Biochemist: The target is the protein archease from the TACK group: MKRFEFLEHTSDAYVAAYGRTLEEAFENAALAMFEVMTDTSKVEPRERFEVSATGFDLYSLLYNWLEELLIIYYVNNVLLSRFKVREIAREGEEYHIAGEAYGEPFDPSRHEQRVEVKAVTYSLMEIKEKDGEYEVRVVFDI

The starting antibody Fv is: VH: QVQLQQSGAELVRPGTSVKVSCKASGYKFTDGDMEWIKQRPGQGLEWIGVIGPYKGNTNYNEKFRVKATLTADKSSSTAYMQLSSLTSDDSAVYFCARRPLFYWGQGTLVTVSA VL: DIVMTQAAPSVPVTPGESVSISCRSSKSMDDKFYVDRLFWFLQRPGQSPQVLIYRIDWTVSGVPDRFSGSGSGTAFTLRISRVEAEDVGVYYCMQEYRRPLTFGSGTRLEIK

In silico complex, binder last:
């Protein structure tokens, strides 16, 4: 199963990310977001960051999961290349995600500078399940 | 830069309704959820609810679920909050705020007076 | 609902000195679903709130480094070193662990 693919879009980065679980699809969406900005295969998963978020629905949760990771990038000047979602859980109408991300400080001598993701968006966002597989779609503002 | 411009102060009578607007600029309106917060004089801040502007989905603090109705108009990049059946307890400043790092509007004073 | 408590309604301070503002939550914020969903805001007189601290101790861009946050579990602190006149206002904590989002009652910083 491929982890993600970029879809055609006139001005921004549009991604479909896949998983056999919803957690895996969220992980692969995160990987795709960083692949917009760099070659993630060249980013060493040396430093660990705890990540958590909440949402009032799954779309809000996906948005907040990705935005927390983007905040880590901007605040710590790090690139991320490995993502683990430990659990996505629902309590009443509240959704929770807890997980971790791994990466290292940006190093212009080793890391490709593609284009910077300015924001996660709700544009064209989809979260689908079919035949035991999960697909999430998200547009990143570049 | 992100800016949220709210409608002007309102002086209204009990039992009526009021609609506060929050116009977004400096970002794509559909790129972030919009929160609404109430502040009464000399009291703290109360969360009213949130609207996802792309789909129009909402979630409310139970205290405000009957009082407040949140809507959004993508074509004008404007979020709205309607307050119904106004009483003196509704006299407050009302803020909109964009998530996740909370960019706040300037606030709208609503005064409910006979 | 999670209750956020700021026990001190005001704190007087001499310019140039340091001050700490406390916030306590009615529930612990360190379970497996939530790590650190706590904010600090400043509301200056006549203005809307502005975010200072994100995730307990992450200072938002453009906020002076004399502001710092700390804490875990149910107890959180905002520290302001070398207080300046522009720091006057009301400081609120807020939790984003569970809806409804809830704020502390606020602590007013007063210059003596």
């Amino acid at each position: 199963m491929k982890r993600f693919e970029f879809l055609e879009h006139t001005s921004d980065a549009y991604v479909a990310a896949y998983g056999r679980t919803l957690e895996e699809a969220f992980e692969n969406a995160a990987l795709a977001m960083f692949e917009v900005m760099t070659d993630t295969s060249k980013v060493e998963p040396r430093e660990r960051f705890e990540v958590s978020a909440t949402g009032f629905d799954l779309y809000s949760l996906l948005y907040n999961w990705l935005e927390e990771l983007l905040i880590i990038y901007y605040v710590n000047n790090v690139l991320l290349s490995r993502f683990k979602v430990r659990e996505i859980a629902r309590e009443g109408e509240e959704y929770h995600i807890a997980g971790e991300a791994y990466g290292e400080p940006f190093d212009p001598s080793r890391h490709e500078q593609r284009v910077e993701v300015k924001a996660v968006t709700y544009s064209l966002m989809e979260i689908k399940e079919k035949d035991g597989e999960y697909e999430v779609r998200v547009v990143f503002d570049i | 830069q992100v800016q949220l411009q709210q409608s002007g102060a309102e002086l209204v009578r009990p039992g009526t309704s009021v609609k506060v607007s929050c116009k977004a600029s400096g970002y794509k309106f559909t790129d972030g959820d919009m929160e609404w917060i109430k502040q009464r004089p000399g009291q703290g801040l109360e969360w009213i609810g949130v609207i996802g502007p792309y789909k129009g989905n909402t979630n409310y603090n139970e205290k405000f679920r009957v009082k407040a109705t949140l809507t959004a108009d993508k074509s004008s990049s404007t979020a709205y909050m309607q307050l119904s059946s106004l009483t003196s307890d509704d006299s407050a400043v009302y803020f909109c705020a964009r998530r996740p790092l909370f960019y706040w509007g300037q606030g709208t004073l609503v005064t409910v007076s006979a | 609902d999670i209750v956020m408590t700021q026990a001190a309604p005001s704190v007087p301070v001499t310019p140039g000195e340091s001050v700490s503002i406390s916030c306590r939550s009615s529930k612990s914020m360190d379970d497996k679903f939530y790590v650190d969903r706590l904010f600090w805001f400043l509301q200056r007189p006549g203005q809307s709130p502005q975010v200072l601290i994100y995730r307990i101790d992450w200072t938002v861009s453009g906020v002076p480094d004399r502001f710092s946050g700390s804490g875990s579990g149910t107890a959180f602190t905002l520290r302001i070193s070398r207080v300046e006149a522009e720091d006057v206002g009301v400081y609120y904590c807020m939790q984003e662990y569970r809806r409804p989002l809830t704020f502390g009652s606020g602590t007013r910083l007063e210059i003596k």

Structural biologist: None of these binders has been made or tested; their structures and binding effects are all predictions.

Biochemist: The first candidate carries H:Thr30Tyr and H:Lys55Arg, with each chain numbered sequentially, H: marking heavy, L: light, and target residues unprefixed. Does it bind more tightly than the starting design?

Structural biologist: Yes, it is predicted to, and it becomes the baseline. H:Thr30 grazes Tyr122 and Ser123, whereas tyrosine grazes Thr121. H:Arg55 lies against Tyr59 as lysine does, and H:Tyr54 loses its hydrogen bond to the Leu124 backbone. Arginine's flat guanidinium may suit an aromatic neighbour, but neither replacement can be credited alone.

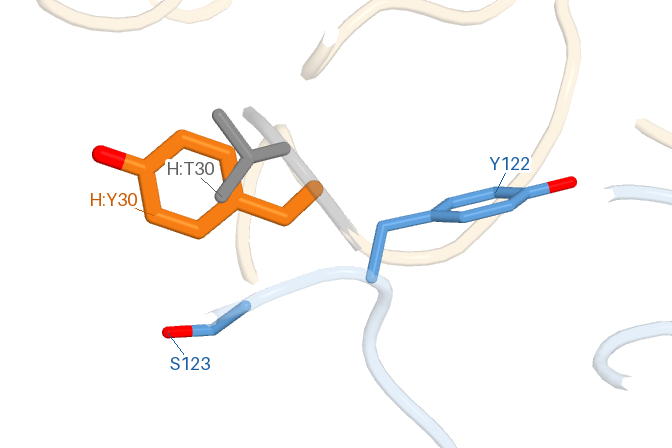
H:Thr30Tyr near Tyr122 and Ser123, with the old side chain gray, the new one orange and target residues blue. Each close-up shows one of several predicted models, with close polar atoms joined by dashes; the text follows the consensus of the predictions, so the two can differ.

Biochemist: Which way do H:Tyr30Trp and L:Tyr54Ile shift affinity?

Structural biologist: Downward; predicted affinity drops, so the baseline stays. H:Trp30 loses the light touch on Thr121, and framework residue L:Tyr54 gives up its packing against Ile71. A salt bridge from L:Lys32 to Glu87 appears but does not compensate. Isoleucine may lack the ring's reach, though either replacement could be responsible.

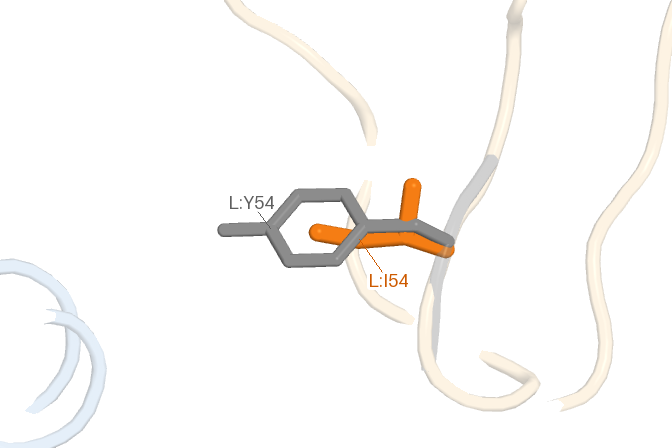
L:Tyr54Ile, with the old binder laid onto the new pose and no target residue close enough to draw.

Biochemist: Would L:Arg55Lys with L:Glu96Leu be a gain or a loss?

Structural biologist: A large predicted loss, and neither is kept. In the baseline, L:Arg55 hydrogen-bonds to the Glu50 backbone and L:Glu96 brushes Thr54. The candidate cannot be placed reliably on the target, so its contacts are unknown. Lysine may miss arginine's hydrogen-bonding geometry, or leucine may unsettle CDR-L3.

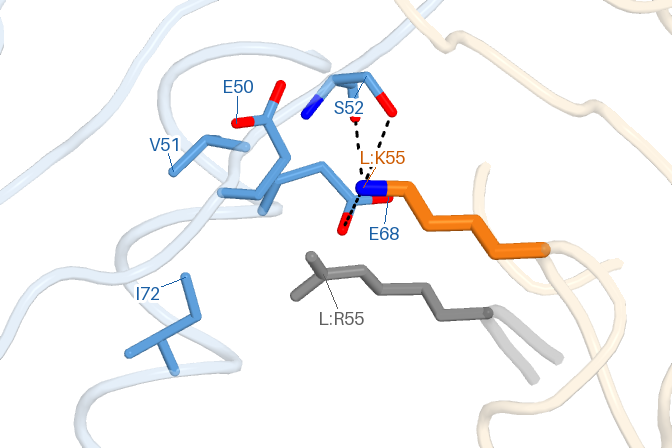
L:Arg55Lys beside target Glu50, Val51, Ser52, Glu68 and Ile72.

Biochemist: Might H:Asn57His be expected to bind more poorly?

Structural biologist: No, better binding is expected, and this becomes the baseline. Histidine still rests against Phe56 but lacks asparagine's hydrogen bond to Asp57. The pose shifts: H:Pro100 meets Glu67, H:Leu101 meets Ile71 and L:Lys32 pairs with Glu87, while H:Asp33 leaves Phe56, Ser60 and Tyr122. A ring against Phe56 may favor this new seating.

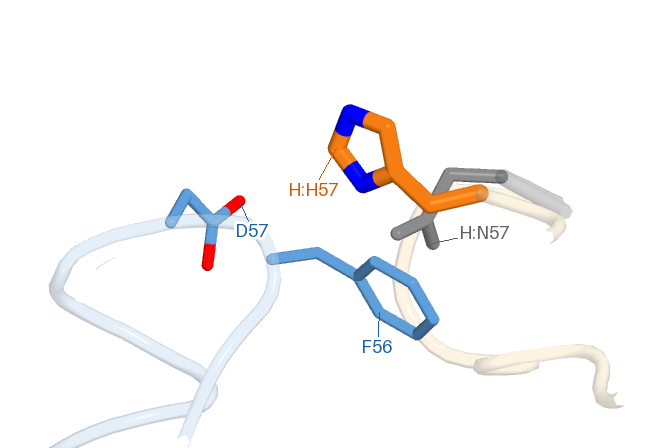
H:Asn57His beside target Phe56 and Asp57, with the old binder laid onto the new pose.

Biochemist: Does the candidate with H:Thr58Tyr and L:Phe33Pro bind more tightly than the baseline?

Structural biologist: No, far less tightly in the prediction, so it is dropped. Either residue at H:58 only skims Phe56. L:Phe33, however, spreads across Glu87, Ala89, His96, Ile97 and Ala98, and its backbone hydrogen-bonds to Ser52. Proline retains only His96, and the pose moves. Lacking both an aromatic ring and a backbone NH, it is the likelier cause.

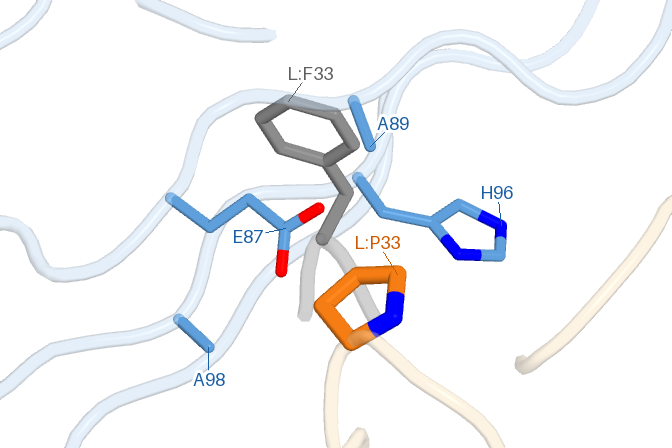
L:Phe33Pro beside target Glu87, Ala89, His96 and Ala98, with the old binder laid onto the new pose.

Biochemist: In which direction does H:Lys28Ala move affinity?

Structural biologist: Downward, by prediction, so lysine stays. Neither residue holds a steady contact with the target here, yet H:Asp31 comes off Tyr63 and L:Trp58 off Phe49. The local contacts do not explain this; longer-range attraction to acidic target residues is one possibility.

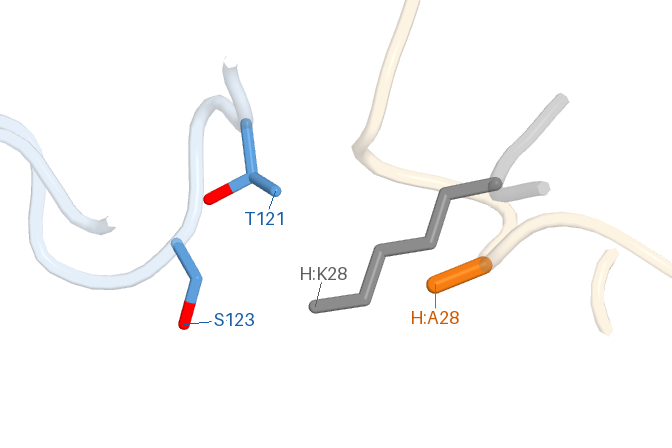
H:Lys28Ala near target Thr121 and Ser123.

Biochemist: Are H:Thr58Ala and L:Arg55Ser together a gain or a loss?

Structural biologist: A large computed loss, leaving the baseline unchanged. No dependable pose emerges. H:Thr58 has only a glancing contact with Phe56 to lose, whereas serine is probably too short for the bond L:Arg55 makes to the Glu50 backbone. Both candidates lacking this arginine fare badly, which implicates it without isolating it.

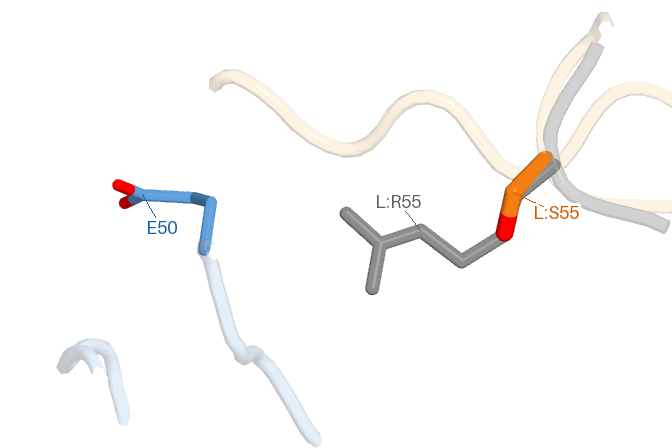
L:Arg55Ser near target Glu50, with the candidate laid onto the baseline's pose.

Biochemist: Might H:Tyr54Leu with L:Arg37Thr bind more poorly?

Structural biologist: Yes, much poorer binding is expected, and both are discarded. H:Tyr54 leans on Tyr122, while L:Arg37 hydrogen-bonds to the backbone and side chain of Ser52 and forms a salt bridge with Glu68. Short, neutral threonine seems unable to link strand and helix that way, but the candidate's placement is uncertain and leucine may contribute too.

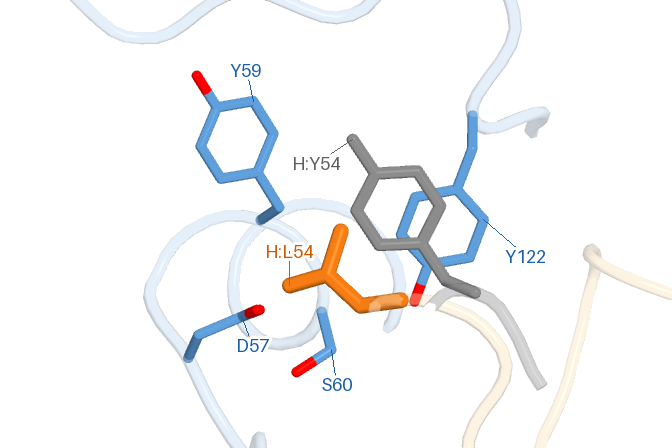
H:Tyr54Leu near target Asp57, Tyr59, Ser60 and Tyr122, with the candidate laid onto the baseline's pose.

Biochemist: Do H:Asp31Phe and L:Trp58Met give tighter binding than the baseline?

Structural biologist: No, modelled binding is far weaker, so neither carries forward. H:Asp31 nestles among Tyr63, Thr121 and Tyr122, with a backbone hydrogen bond to Tyr63, and L:Trp58 covers Phe49, Ile72 and Val75. Phenylalanine might crowd the first site and methionine underfill the second, hydrophobic one, but there is no trustworthy pose to tell.

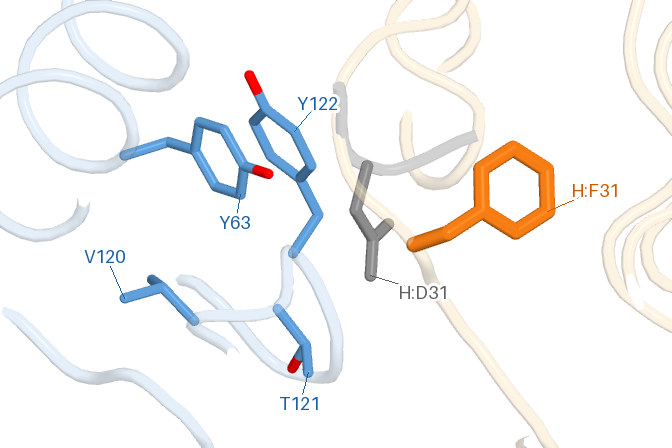
H:Asp31Phe beside target Tyr63, Val120, Thr121 and Tyr122.

Biochemist: Where do H:Tyr27Ile and L:Val35Thr take affinity?

Structural biologist: Sharply downward in the prediction; the baseline holds. H:Ile27 loses the tyrosine's contact with Ala119. L:Val35 sits against Glu50 and Ser52, its backbone bonded to Ser52, whereas threonine hardly reaches that serine. Threonine resembles valine in shape, so its polarity may be unwelcome, although the lost tyrosine could matter too.

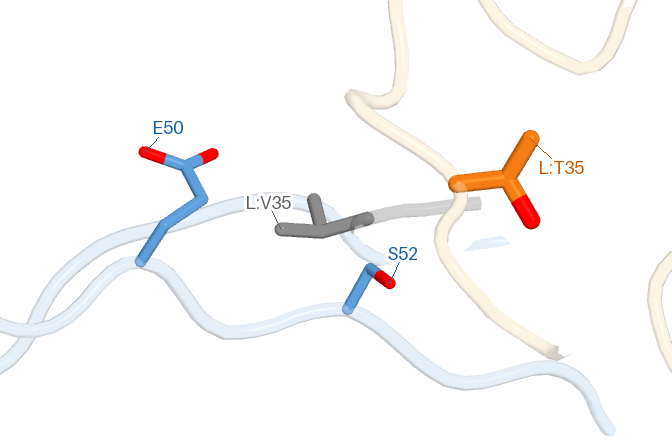
L:Val35Thr beside target Glu50 and Ser52.

Biochemist: Would H:Pro100Ala be a gain or a loss?

Structural biologist: Neither one, as computed, and proline is retained. Proline presses against Glu67 and Ile71; alanine merely brushes Ile71, which H:Leu101 also leaves. New salt bridges, H:Arg99 to Glu67 and L:Arg55 to Glu68, may offset the lost packing.

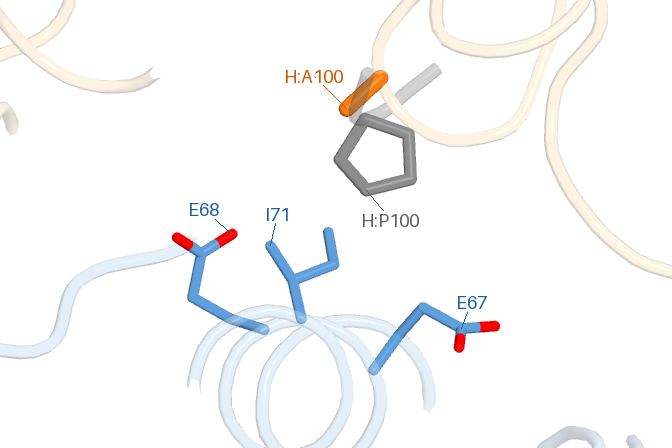
H:Pro100Ala beside target Glu67, Glu68 and Ile71.

Biochemist: Should we expect poorer binding from H:Tyr54Phe with L:Val60Leu?

Structural biologist: No, it is predicted to bind better and becomes the baseline. H:Phe54 keeps the contact with Tyr122, suggesting the hydroxyl is dispensable. L:Leu60 reaches Val75, where valine makes no lasting contact. H:Phe102 takes over Ile71 from H:Leu101, and H:Pro100 leaves Glu67. Wider hydrophobic coverage of the helix plausibly helps, though the replacements' effects cannot be separated.

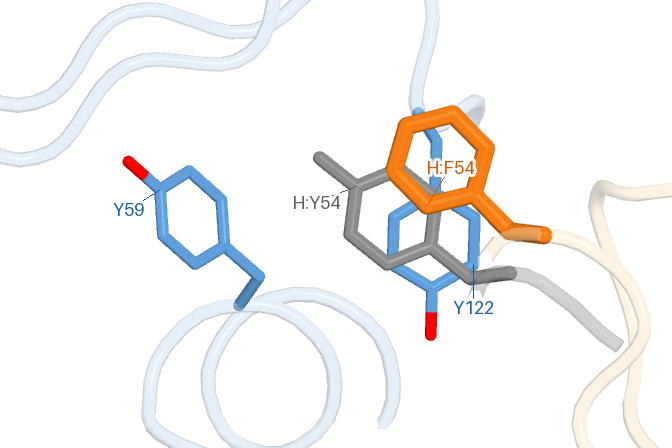
H:Tyr54Phe beside target Tyr59 and Tyr122.

Biochemist: Does H:Gly52Asp bind more tightly than that baseline?

Structural biologist: No, much less tightly by prediction, so glycine remains. Glycine just grazes Phe56; aspartate meets Tyr122 instead. H:Asp31 loses Tyr63 and its bond to the Tyr122 backbone, ending up near the like-charged Asp141, and H:His57 leaves Asp57. Although H:Lys28 gains a salt bridge to Asp141, the added bulk and charge appear to dislodge neighbouring contacts.

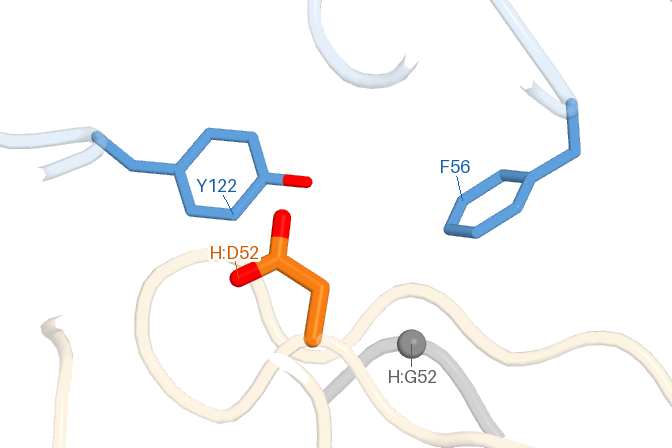
H:Gly52Asp beside target Phe56 and Tyr122.

Biochemist: Which way does affinity go with H:Phe102Tyr and L:Tyr34Lys?

Structural biologist: Predicted affinity falls steeply, and neither is adopted. H:Tyr102 loses the phenylalanine's contact with Ile71. L:Tyr34 lies against Thr54 and His96 and hydrogen-bonds to the latter, whereas lysine only skims Glu50; the L:Phe33 backbone bond to Ser52 also goes. Losing the ring may loosen CDR-L1, and a hydroxyl may suit Ile71 poorly.

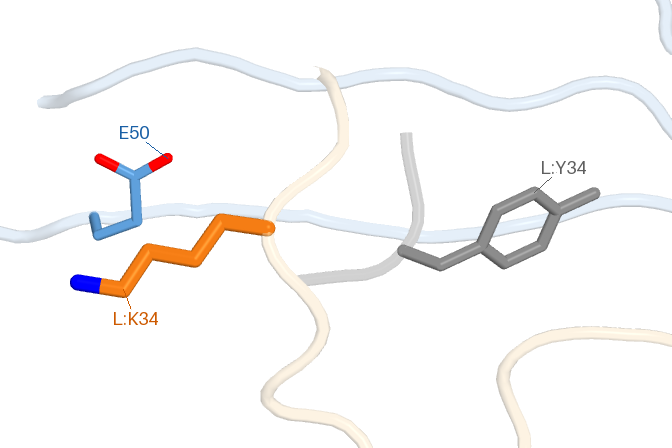
L:Tyr34Lys near target Glu50, with the old binder laid onto the new pose.

Biochemist: Is H:Met34Leu with L:Pro100Arg a gain or a loss?

Structural biologist: A predicted gain, and both join the baseline. Neither position steadily touches the target before or after, so any effect is presumably indirect, perhaps through loop shape. H:Pro100 regains Glu67, L:Val35 adds Val51 and L:Arg98 forms a salt bridge with Glu91, while H:Phe102 leaves Ile71 and L:Tyr34 leaves His96.

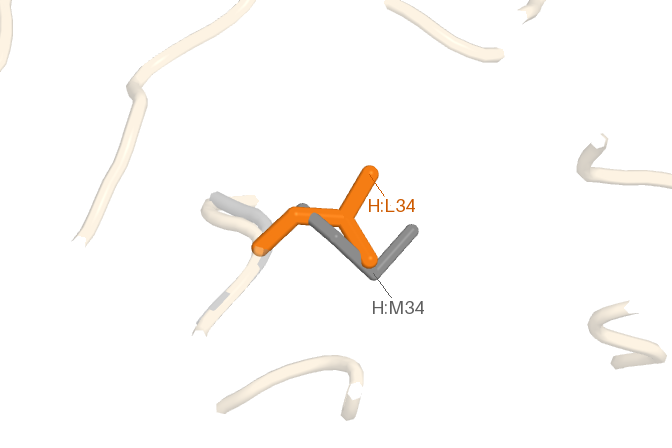
H:Met34Leu, with no target residue close enough to draw.

Biochemist: Might H:Thr58Trp bind more poorly?

Structural biologist: No, similar binding is expected, and threonine stays. Both residues merely brush Phe56. H:Arg55 gains Tyr122, while L:Arg99 loses its bond to the Thr54 backbone. This tolerance suggests that the earlier losses involving H:58 owe more to L:Phe33Pro and L:Arg55Ser.

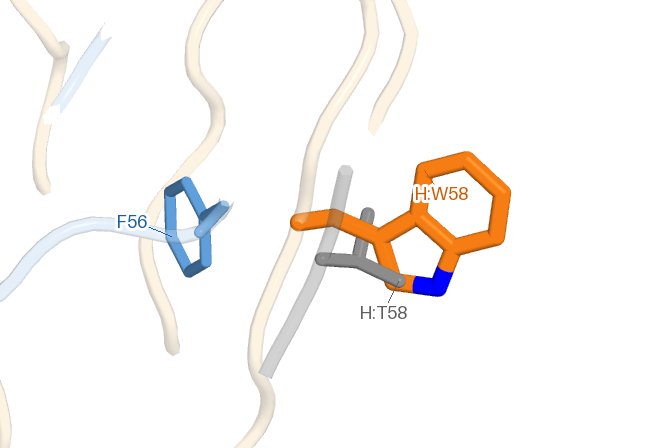
H:Thr58Trp near target Phe56.

Biochemist: Which design comes out best overall?

Structural biologist: The one carrying H:Thr30Tyr, H:Met34Leu, H:Tyr54Phe, H:Lys55Arg, H:Asn57His, L:Val60Leu and L:Pro100Arg, predicted to bind far better than the start: VH: QVQLQQSGAELVRPGTSVKVSCKASGYKFYDGDLEWIKQRPGQGLEWIGVIGPFRGHTNYNEKFRVKATLTADKSSSTAYMQLSSLTSDDSAVYFCARRPLFYWGQGTLVTVSA VL: DIVMTQAAPSVPVTPGESVSISCRSSKSMDDKFYVDRLFWFLQRPGQSPQVLIYRIDWTLSGVPDRFSGSGSGTAFTLRISRVEAEDVGVYYCMQEYRRRLTFGSGTRLEIK

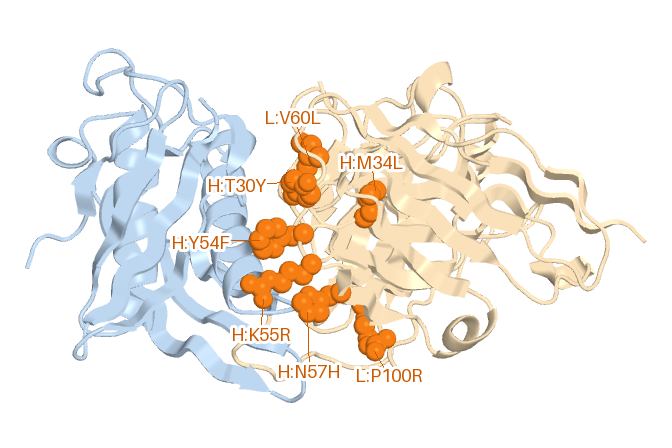
The whole final complex, with the target pale blue, the binder pale orange and side chains that differ from the start as orange spheres.

Biochemist: What does this target want from a binder?

Structural biologist: Along its strands, the predictions favor aromatic L:Phe33 and nonpolar L:Val35, both with backbones bonded to Ser52. They also favor long, basic side chains: L:Arg37 for Ser52 and Glu68, L:Arg55 for the Glu50 backbone, L:Lys32 for Glu87 and L:Arg98 for Glu91. The helical patch of Ile71, Ile72 and Val75 suits large hydrophobic groups at L:54, L:58 and L:60. Around Phe56, Asp57, Tyr59 and Tyr122, the preference is for rings at H:54 and H:57, arginine at H:55 and a compact H:Asp31.

Single replacements support histidine at H:57 and argue against aspartate at H:52 or alanine at H:28. Paired ones warn, less specifically, against proline at L:33, shortening L:Arg37 or L:Arg55, and stripping aromatic rings from the interface.